Substitutions in a nanobody designed against a DUF3047 protein

The target is a DUF3047 domain-containing protein from Hyphomicrobiales.

Target sequence: MKPMMNRITIRLAVLMIAIGVNSAGAQSVGSTYTSTAPKDCRQVGKPSELDGSTTRACPGKAGLTVLIAEDDLREIVSVGRNRRQAAEEPAAKVWFGPFNSSETTIEWRSIGAKPFAIIQRWHIADNDDPDKQGRPNTRAMLVVTRLPPGPVCHVAYVDAMANPDANELARKAADDAARGFVCGKDEVKIIGARGRAVELATMR

Starting nanobody, numbered sequentially rather than by an antibody scheme: QLQLVESGGGLVQAGGSLRLSCTASGSLNVYGWFRQGPGKEREFVAVISSSGGNPYYVDSVKGRFTISRDNAKNTLYLQMNSLKSEDTAVYYCAAGSSFFFEKAYWGKGTRVTVSS

Co-folded model of the target and the binder:
């Protein structure tokens, strides 16, 4: 008769374990990272002998494709479900006036496995501030870009040299603004202290 | 692996001209010339996109040097006019994915000597 009392206690303990399985961090926002280095990407067209432009497609999170193109010493970066969709997005049609490049690490902001924004560091040439060798010094900024569902466009710029907490500012801007941002209607936000990179990138 | 081969270096008198060439075994986005004088650090000279576009030059060579590219021949050029003794250097061809030549490919260089 004593063994049956122990079996009832074991059954109650199993029910307590089953209740614990329902606790998930559904509100948890986190970062993961991907590479856009040329070696980690596929070239998606030959440079035309007439125009010479080059484009690469890089693996992103959640099956997304990151598209990077260079023309006239300037880059564009876009994201889509494939190369063709990425090329049609608003982000593929925005380029900064000064010579520039994007860094080869992309930060993906996600809730669980579902990314909603990317953050990437850009280097903007300052032709008014040459170094000793006459090469323009660069100014760094972070670009926050929203992801599907909906169009892919720039949401915020954070000057990386004027703001010691630039990465944290960019993450907050992504988390607070990217999902509700209306491409083509809302203006890109300048977050934190304005600096030379943001001045150069937004100059007309 | 992408290979870059420079040619056209030599001895030239001050005020003279020289044309450097660099043939690439493949294509990349951005091409440039750098140079290294005796006992000096490597310095930037000029850069161009594979699409042509507007080249960018270090101030000391503006108006004297012209960078160009023949995409059909996969060849980069540097036309050097009005040469000065300070242009004496080993000239290196570079190719990369962006303006800043991060993790770029480099040639072995071609020597240019400008005599008085």
């Amino acid at each position: 008769m004593k063994p049956m009392m122990n079996r009832i206690t074991i059954r109650l303990a199993v029910l307590m374990i089953a209740i614990g399985v329902n606790s998930a961090g559904a509100q948890s926002v986190g970062s993961t990272y991907t590479s856009t280095a040329p070696k980690d990407c596929r070239q998606v067209g030959k440079p035309s002998e007439l125009d010479g432009s080059t484009t690469r497609a890089c693996p992103g999170k959640a099956g997304l494709t990151v598209l990077i193109a260079e023309d006239d010493l300037r880059e564009i970066v876009s994201v889509g479900r494939n190369r063709r969709q990425a090329a049609e997005e608003p982000a593929a049609k925005v380029w900064f006036g000064p010579f520039n490049s994007s860094e080869t690490t992309i930060e993906w902001r996600s809730i669980g496995a579902k990314p909603f924004a990317i953050i990437q560091r850009w280097h903007i040439a300052d032709n008014d501030d040459p170094d000793k060798q006459g090469r323009p010094n660069t100014r760094a900024m972070l670009v926050v870009t929203r992801l599907p569902p909906g169009p892919v466009c720039h949401v915020a710029y954070v000057d990386a040299m004027a703001n010691p907490d630039a990465n944290e500012l960019a993450r907050k801007a992504a988390d607070d603004a990217a999902r509700g941002f209306v491409c083509g209607k809302d203006e890109v936000k300048i977050i934190g202290a304005r600096g030379r990179a943001v001045e150069l990138a937004t100059m007309r | 692996q992408l290979q870059l081969v420079e040619s056209g270096g030599g001895l030239v008198q001050a005020g003279g001209s020289l044309r450097l060439s660099c043939t690439a075994s493949g294509s990349l986005n951005v091409y440039g010339w750098f140079r290294q004088g005796p006992g000096k650090e490597r310095e930037f000279v000029a850069v161009i996109s594979s699409s042509g576009g507007n080249p960018y030059y270090v101030d000391s060579v503006k108006g004297r040097f012209t960078i160009s590219r023949d995409n059909a021949k996969n060849t980069l050029y540097l036309q050097m006019n009005s040469l000065k003794s300070e242009d004496t250097a080993v000239y290196y061809c570079a190719a990369g994915s962006s303006f800043f030549f991060e993790k770029a490919y480099w040639g072995k260089g071609t020597r240019v000597t400008v005599s008085s």

Every structure and binding outcome described here is a computed prediction, not a measurement.

The first candidate carries F99W. Binder F99 rests against the target loop residues L73, F99 and P136. Once F99W is in the sequence, affinity is predicted to be lower. The tryptophan keeps target P136 but trades L73 and F99 for N100 and A125, and binder V58 leaves target G134. The larger ring probably fits this hydrophobic patch less well. The starting design remains the running best.

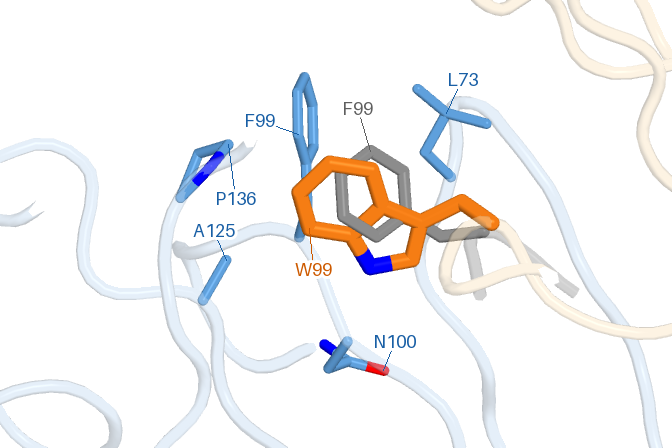
F99W among target L73, F99, N100, A125 and P136, with the old side chain gray, the new one orange and target residues blue. Here and below, any dashes link polar atoms that lie close in one sampled model; the text counts only contacts that most of the models share.

The next candidate combines L28Y/I48L. Binder L28 only grazes target T54, as I48 does target L73. For this variant, predicted affinity stays about level with the running best. Y28 finds no lasting partner, L48 remains marginal, and binder N29 stops packing against target T54. Both positions seem to contribute little directly, and neither substitution is kept.

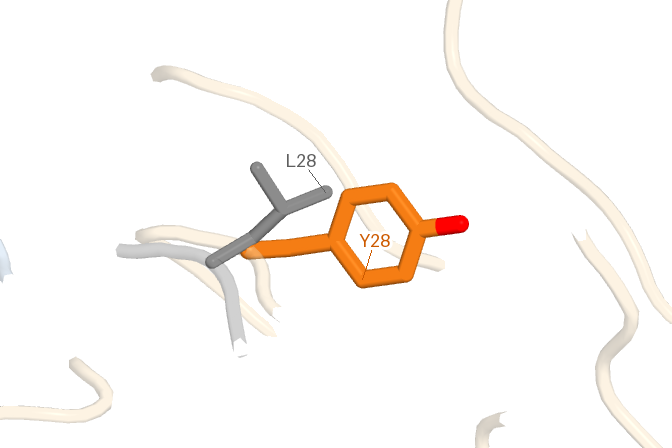
L28Y, with no target residue near enough to be drawn.

F101L alters a binder residue that has no consistent contact with the target. Placed in the running best, it shifts predicted binding favorably and is carried forward. The leucine itself only brushes target R135, but binder S98 now lies against target E75 and S101 and hydrogen-bonds to the latter. The benefit may be indirect, with the smaller side chain letting its loop settle differently.

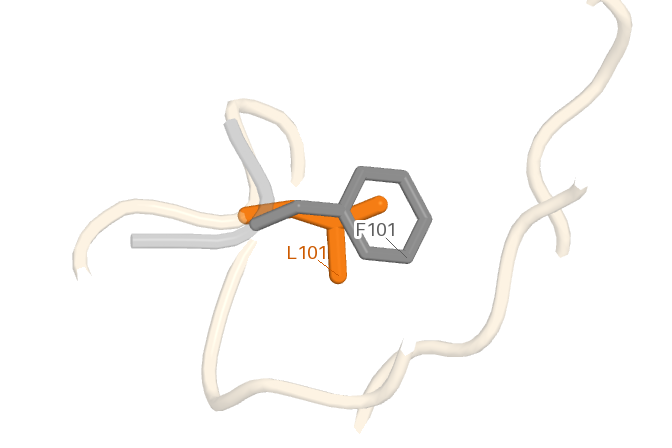
F101L, with no target residue within drawing range.

S97Y enlarges a binder serine that lightly touches target P38, R56, E70 and E75. In the model, this variant performs better than the running best and replaces it. The tyrosine packs against P38, in a target helix, and binder S49 gains packing with target D72. Binder S98 loses target E75, and binder S98 and F99 lose their hydrogen bonds to target S101. Aromatic rings pair well with proline, which plausibly outweighs these losses.

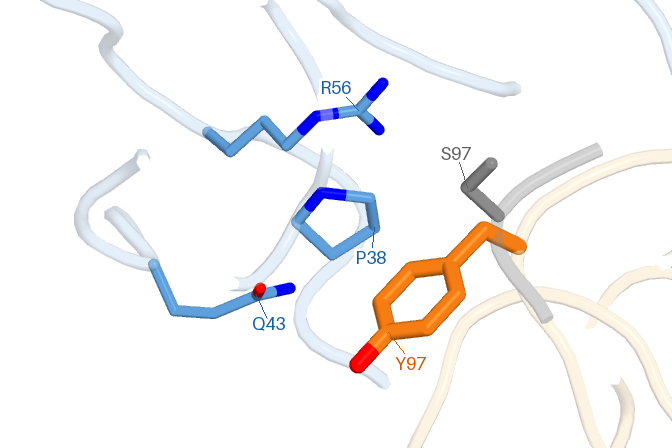
S97Y beside target P38, Q43 and R56.

F99L changes the binder ring that now contacts target L73, F99, A125 and P136. With this substitution in the sequence, affinity is expected to be far lower. Leucine reaches target L73, F99 and N100 but gives up A125 and P136. Binder F34 and F100 gain packing around target R135, while binder N29 and V30 lose theirs on target E70, and N29 on T54 too. Since tryptophan also fares poorly, the site appears to prefer the size and flat shape of phenylalanine, which stays.

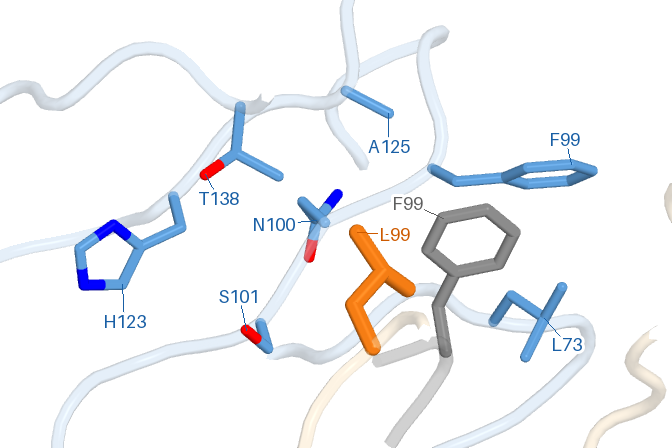
F99L among target L73, F99, N100, S101, H123, A125 and T138.

I48P/F99V alters the same ring together with binder I48, at the fringe of target L73. Predicted affinity falls far below that of the running best. No reliable arrangement of the complex emerges, so new contacts cannot be read. Valine may be too short to fill the patch, and proline may distort the nanobody strand, but the pair does not separate these effects. Both are discarded.

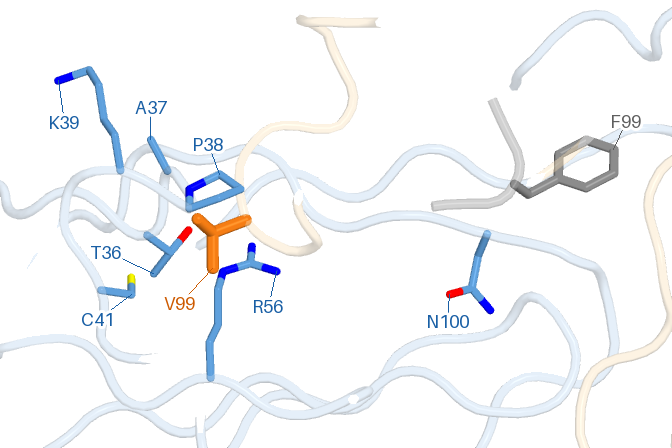
F99V, with the variant laid onto the earlier design's pose, near target T36, A37, P38, K39, C41, R56 and N100.

In Y97F/S98G, the binder residues being replaced lie against target P38 and S101, respectively. Introduced into the running best, the pair shifts computed binding unfavorably and is dropped. F97 still meets P38, whereas G98 only skims target E75. The cost could come from the missing tyrosine hydroxyl, the lost serine contact or the flexibility that glycine adds to a loop.

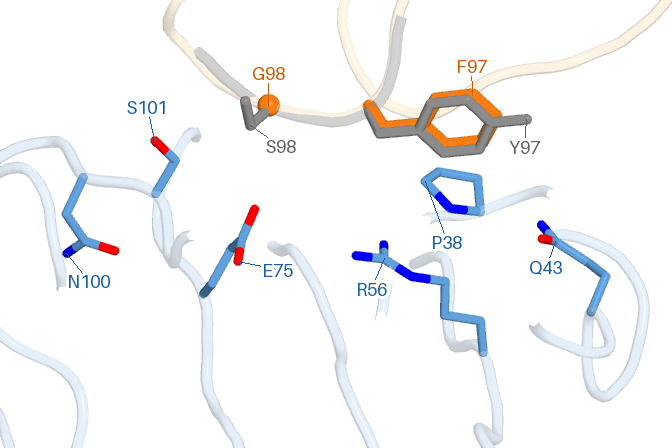
Y97F/S98G with target P38, Q43, R56, E75, N100 and S101.

S51Y/Y97L replaces binder S51, which hydrogen-bonds to target D71 and the backbone of D72, along with the tyrosine on target P38. This candidate is predicted to perform far worse than the running best. Y51 instead bonds to target S53 and leans on S53 and T54, while L97 touches target P38 and R56. Packing is lost between binder S49 and target D72, and between binder F99 and target A125. Removing the serine's short polar links probably contributes, although this pair cannot assign the blame. Neither change is retained.

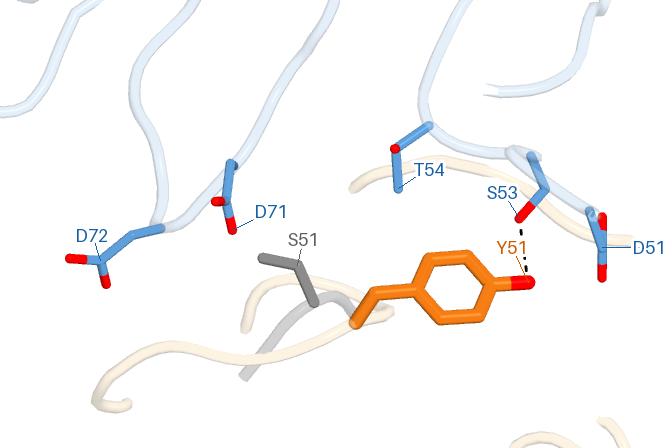
S51Y near target D51, S53, T54, D71 and D72.

N54S shortens a binder residue whose backbone hydrogen-bonds to target D72. Once it is in the sequence, predicted affinity is essentially unchanged. Serine makes the same bond, as might be expected of an interaction that uses the main chain. The running best keeps N54.

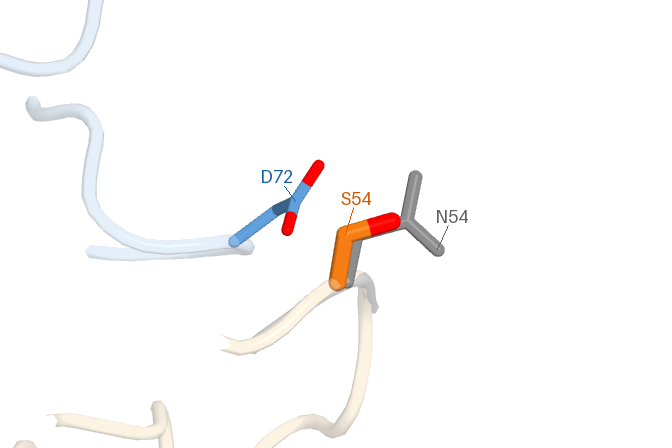
N54S next to target D72.

V30Y/Y56V affects binder V30, which sits against target E70 and L73, and binder Y56, which covers target F99 and P136. For this variant, modelled affinity drops steeply relative to the running best. The nanobody cannot be placed with confidence, so contacts offer no explanation. Crowding at position 30 and the loss of aromatic surface at 56 are both plausible, and the pair is set aside.

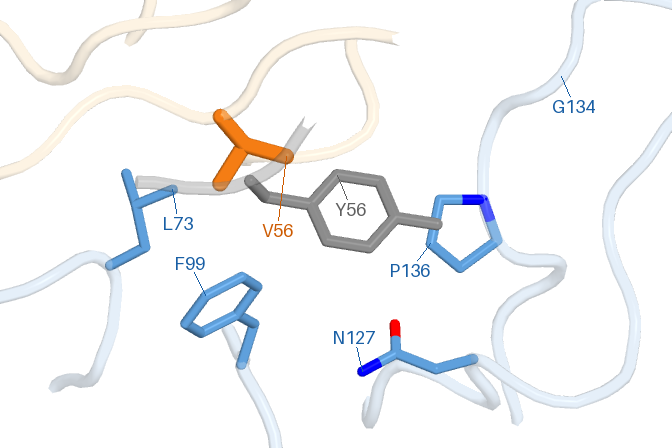
Y56V with target L73, F99, N127, G134 and P136.

S50R/F100N changes two quite different binder residues. S50 hardly reaches target G52 and T54, whereas F100 packs against target N100, S101, H123, A125 and T138 and bonds through its backbone to R135. Together the substitutions shift predicted binding favorably, and both join the running best. R50 lies along target P47 and hydrogen-bonds to the backbone of target P47 and G52. Binder N100 retains only the backbone bond to R135, but binder F99 picks up target S101 and T138, and binder N54 adds a hydrogen bond to target D72. Arginine's reach may secure the target loop while binder F99 partly covers for the missing ring, though neither substitution is tested alone.

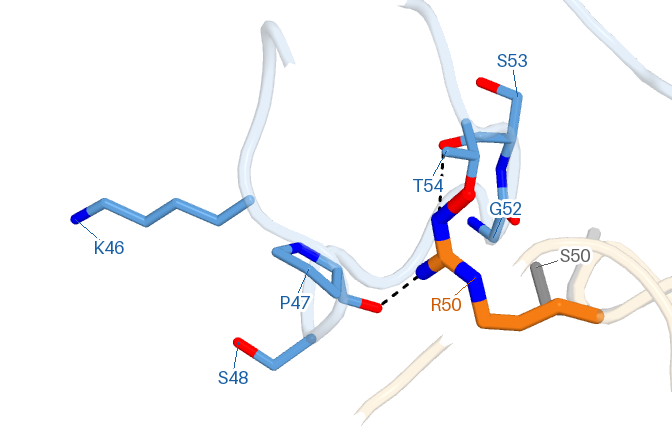
S50R beside target K46, P47, S48, G52, S53 and T54.

V30R puts a long, charged side chain where the binder's valine meets target E70 and L73. Against the target, it is computed to perform far worse than the running best and is rejected. The arginine keeps both contacts, forms a salt bridge with target E75, and hydrogen-bonds to target S101 and the backbone of target N100. Other contacts appear too, although binder N29 loses packing on target T54 and binder F99 on target S101. The contacts do not explain so large a decline. Burying a bulky charged group may cost more than its new bonds repay.

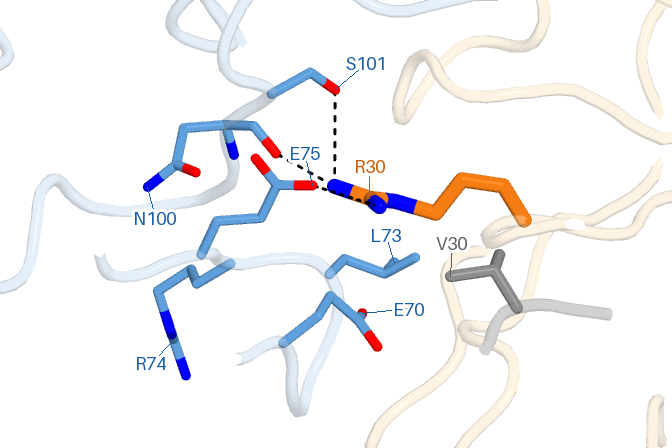
V30R among target E70, L73, R74, E75, N100 and S101.

N29Y/Y56W enlarges binder N29, which bonds to target T54 and packs with T54 and E70, and binder Y56, now against target F99, N127 and P136. With both in place, affinity is expected to be about the same. Y29 keeps the packing but also touches target Q43 and bonds there instead. W56 has the same partners as the tyrosine, and binder R50 gains target T54. Both sites seem to have room for a larger aromatic group, but the pair is not adopted.

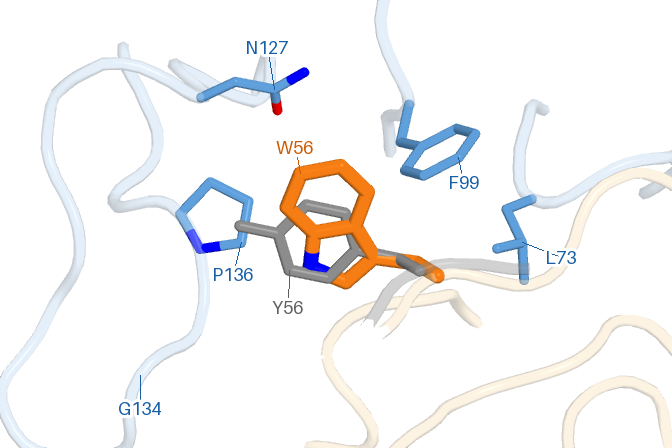
Y56W against target L73, F99, N127, G134 and P136.

S49H replaces a binder serine that hydrogen-bonds to target E70 and the backbone of D72 while nestling against D72 and L73. Relative to the running best, predicted affinity falls sharply, and no dependable binding geometry is found. A likely reason is that an imidazole ring cannot fit where the small hydroxyl makes its bonds. S49 stays.

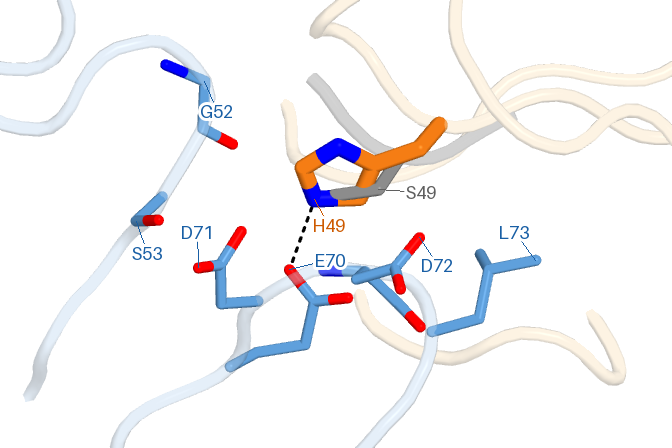
S49H near target G52, S53, E70, D71, D72 and L73.

V30A/G52Q trims the binder valine on target E70 and L73 and adds a side chain to binder G52, which scarcely meets target D72. Placed in the running best, the pair shifts modelled binding unfavorably and is not kept. A30 retains only a faint contact with L73, and Q52 remains peripheral. Lost valine packing is the simplest reading, although replacing a loop glycine could also matter.

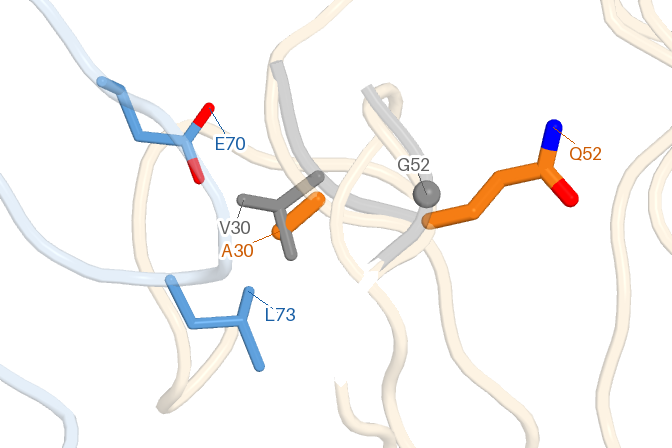
V30A/G52Q with target E70 and L73.

R50H/G52A alters that same glycine and the binder arginine bonded to the backbone of target P47 and G52. This candidate is predicted to perform on par with the running best, which is retained. H50 rests on target T54 without the arginine's bonds, A52 stays at the edge of target D72, and binder Y56 loses target N127. The arginine's hydrogen bonds thus appear dispensable, a reason not to credit them alone for the earlier gain.

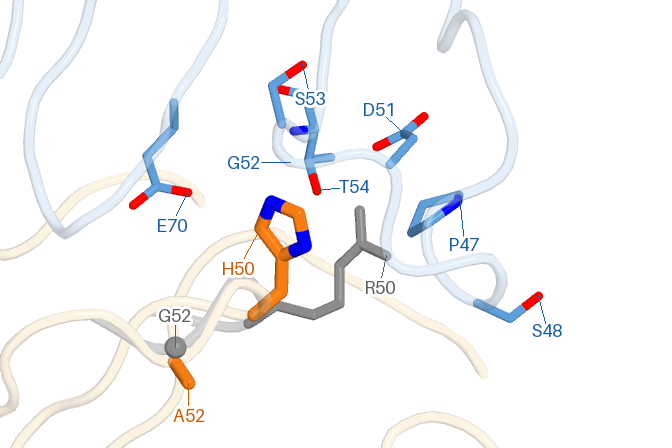
R50H/G52A near target P47, S48, D51, G52, S53, T54 and E70.

Y97L, on its own, exchanges the binder ring on target P38 for a branched aliphatic group. Once it is in the sequence, affinity is predicted to be lower, so tyrosine stays. Leucine still contacts P38, binder S98 gains target S101, and binder E102 forms a salt bridge with target R135. These additions do not account for a decline, but a broad ring may cover the proline better than leucine does. The larger loss with S51Y/Y97L, though in an earlier background, suggests that S51Y carries its own penalty.

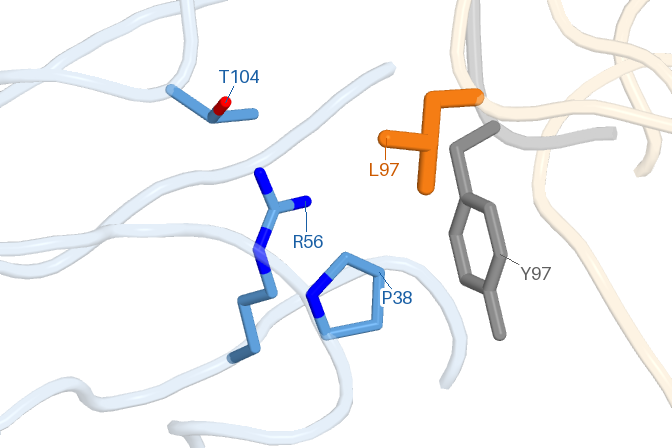
Y97L beside target P38, R56 and T104.

The overall best design carries S50R/S97Y/F100N/F101L. It is predicted to bind far better than the starting nanobody, and its interface is modelled with confidence.

Final sequence: QLQLVESGGGLVQAGGSLRLSCTASGSLNVYGWFRQGPGKEREFVAVISRSGGNPYYVDSVKGRFTISRDNAKNTLYLQMNSLKSEDTAVYYCAAGYSFNLEKAYWGKGTRVTVSS

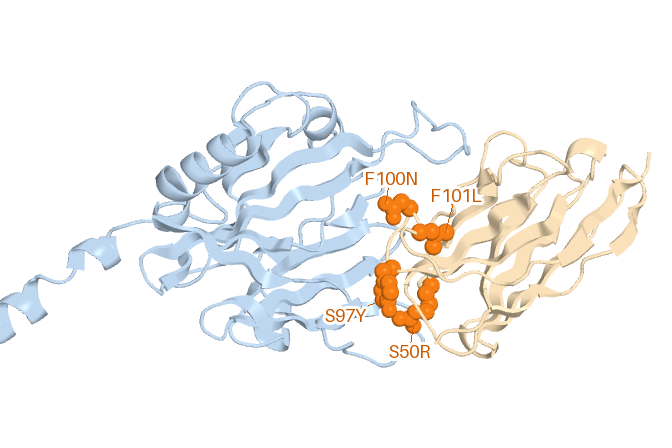
The whole final complex, with the target pale blue, the binder pale orange and the side chains that differ from the start as orange spheres.

For this target, the predictions favor phenylalanine at binder position 99, against the patch around target L73, F99 and A125, and a compact valine at 30, against target E70 and L73. They favor small hydrogen-bonding serines at binder 49 and 51, facing the acidic target stretch from E70 to D72, and tyrosine at 97 over target P38. At binder 101, leucine is preferred to phenylalanine despite little direct contact. Judging from paired substitutions, there is more freedom elsewhere in the binder: 56 accepts tyrosine or tryptophan, 29 asparagine or tyrosine, and 50 arginine or histidine, while 100 can shed its ring and keep its backbone bond to target R135.

The predictions argue against resizing binder F99, putting leucine at 97, or adding bulk at 30, 49 and probably 51, even when a larger side chain offers new hydrogen bonds or a salt bridge.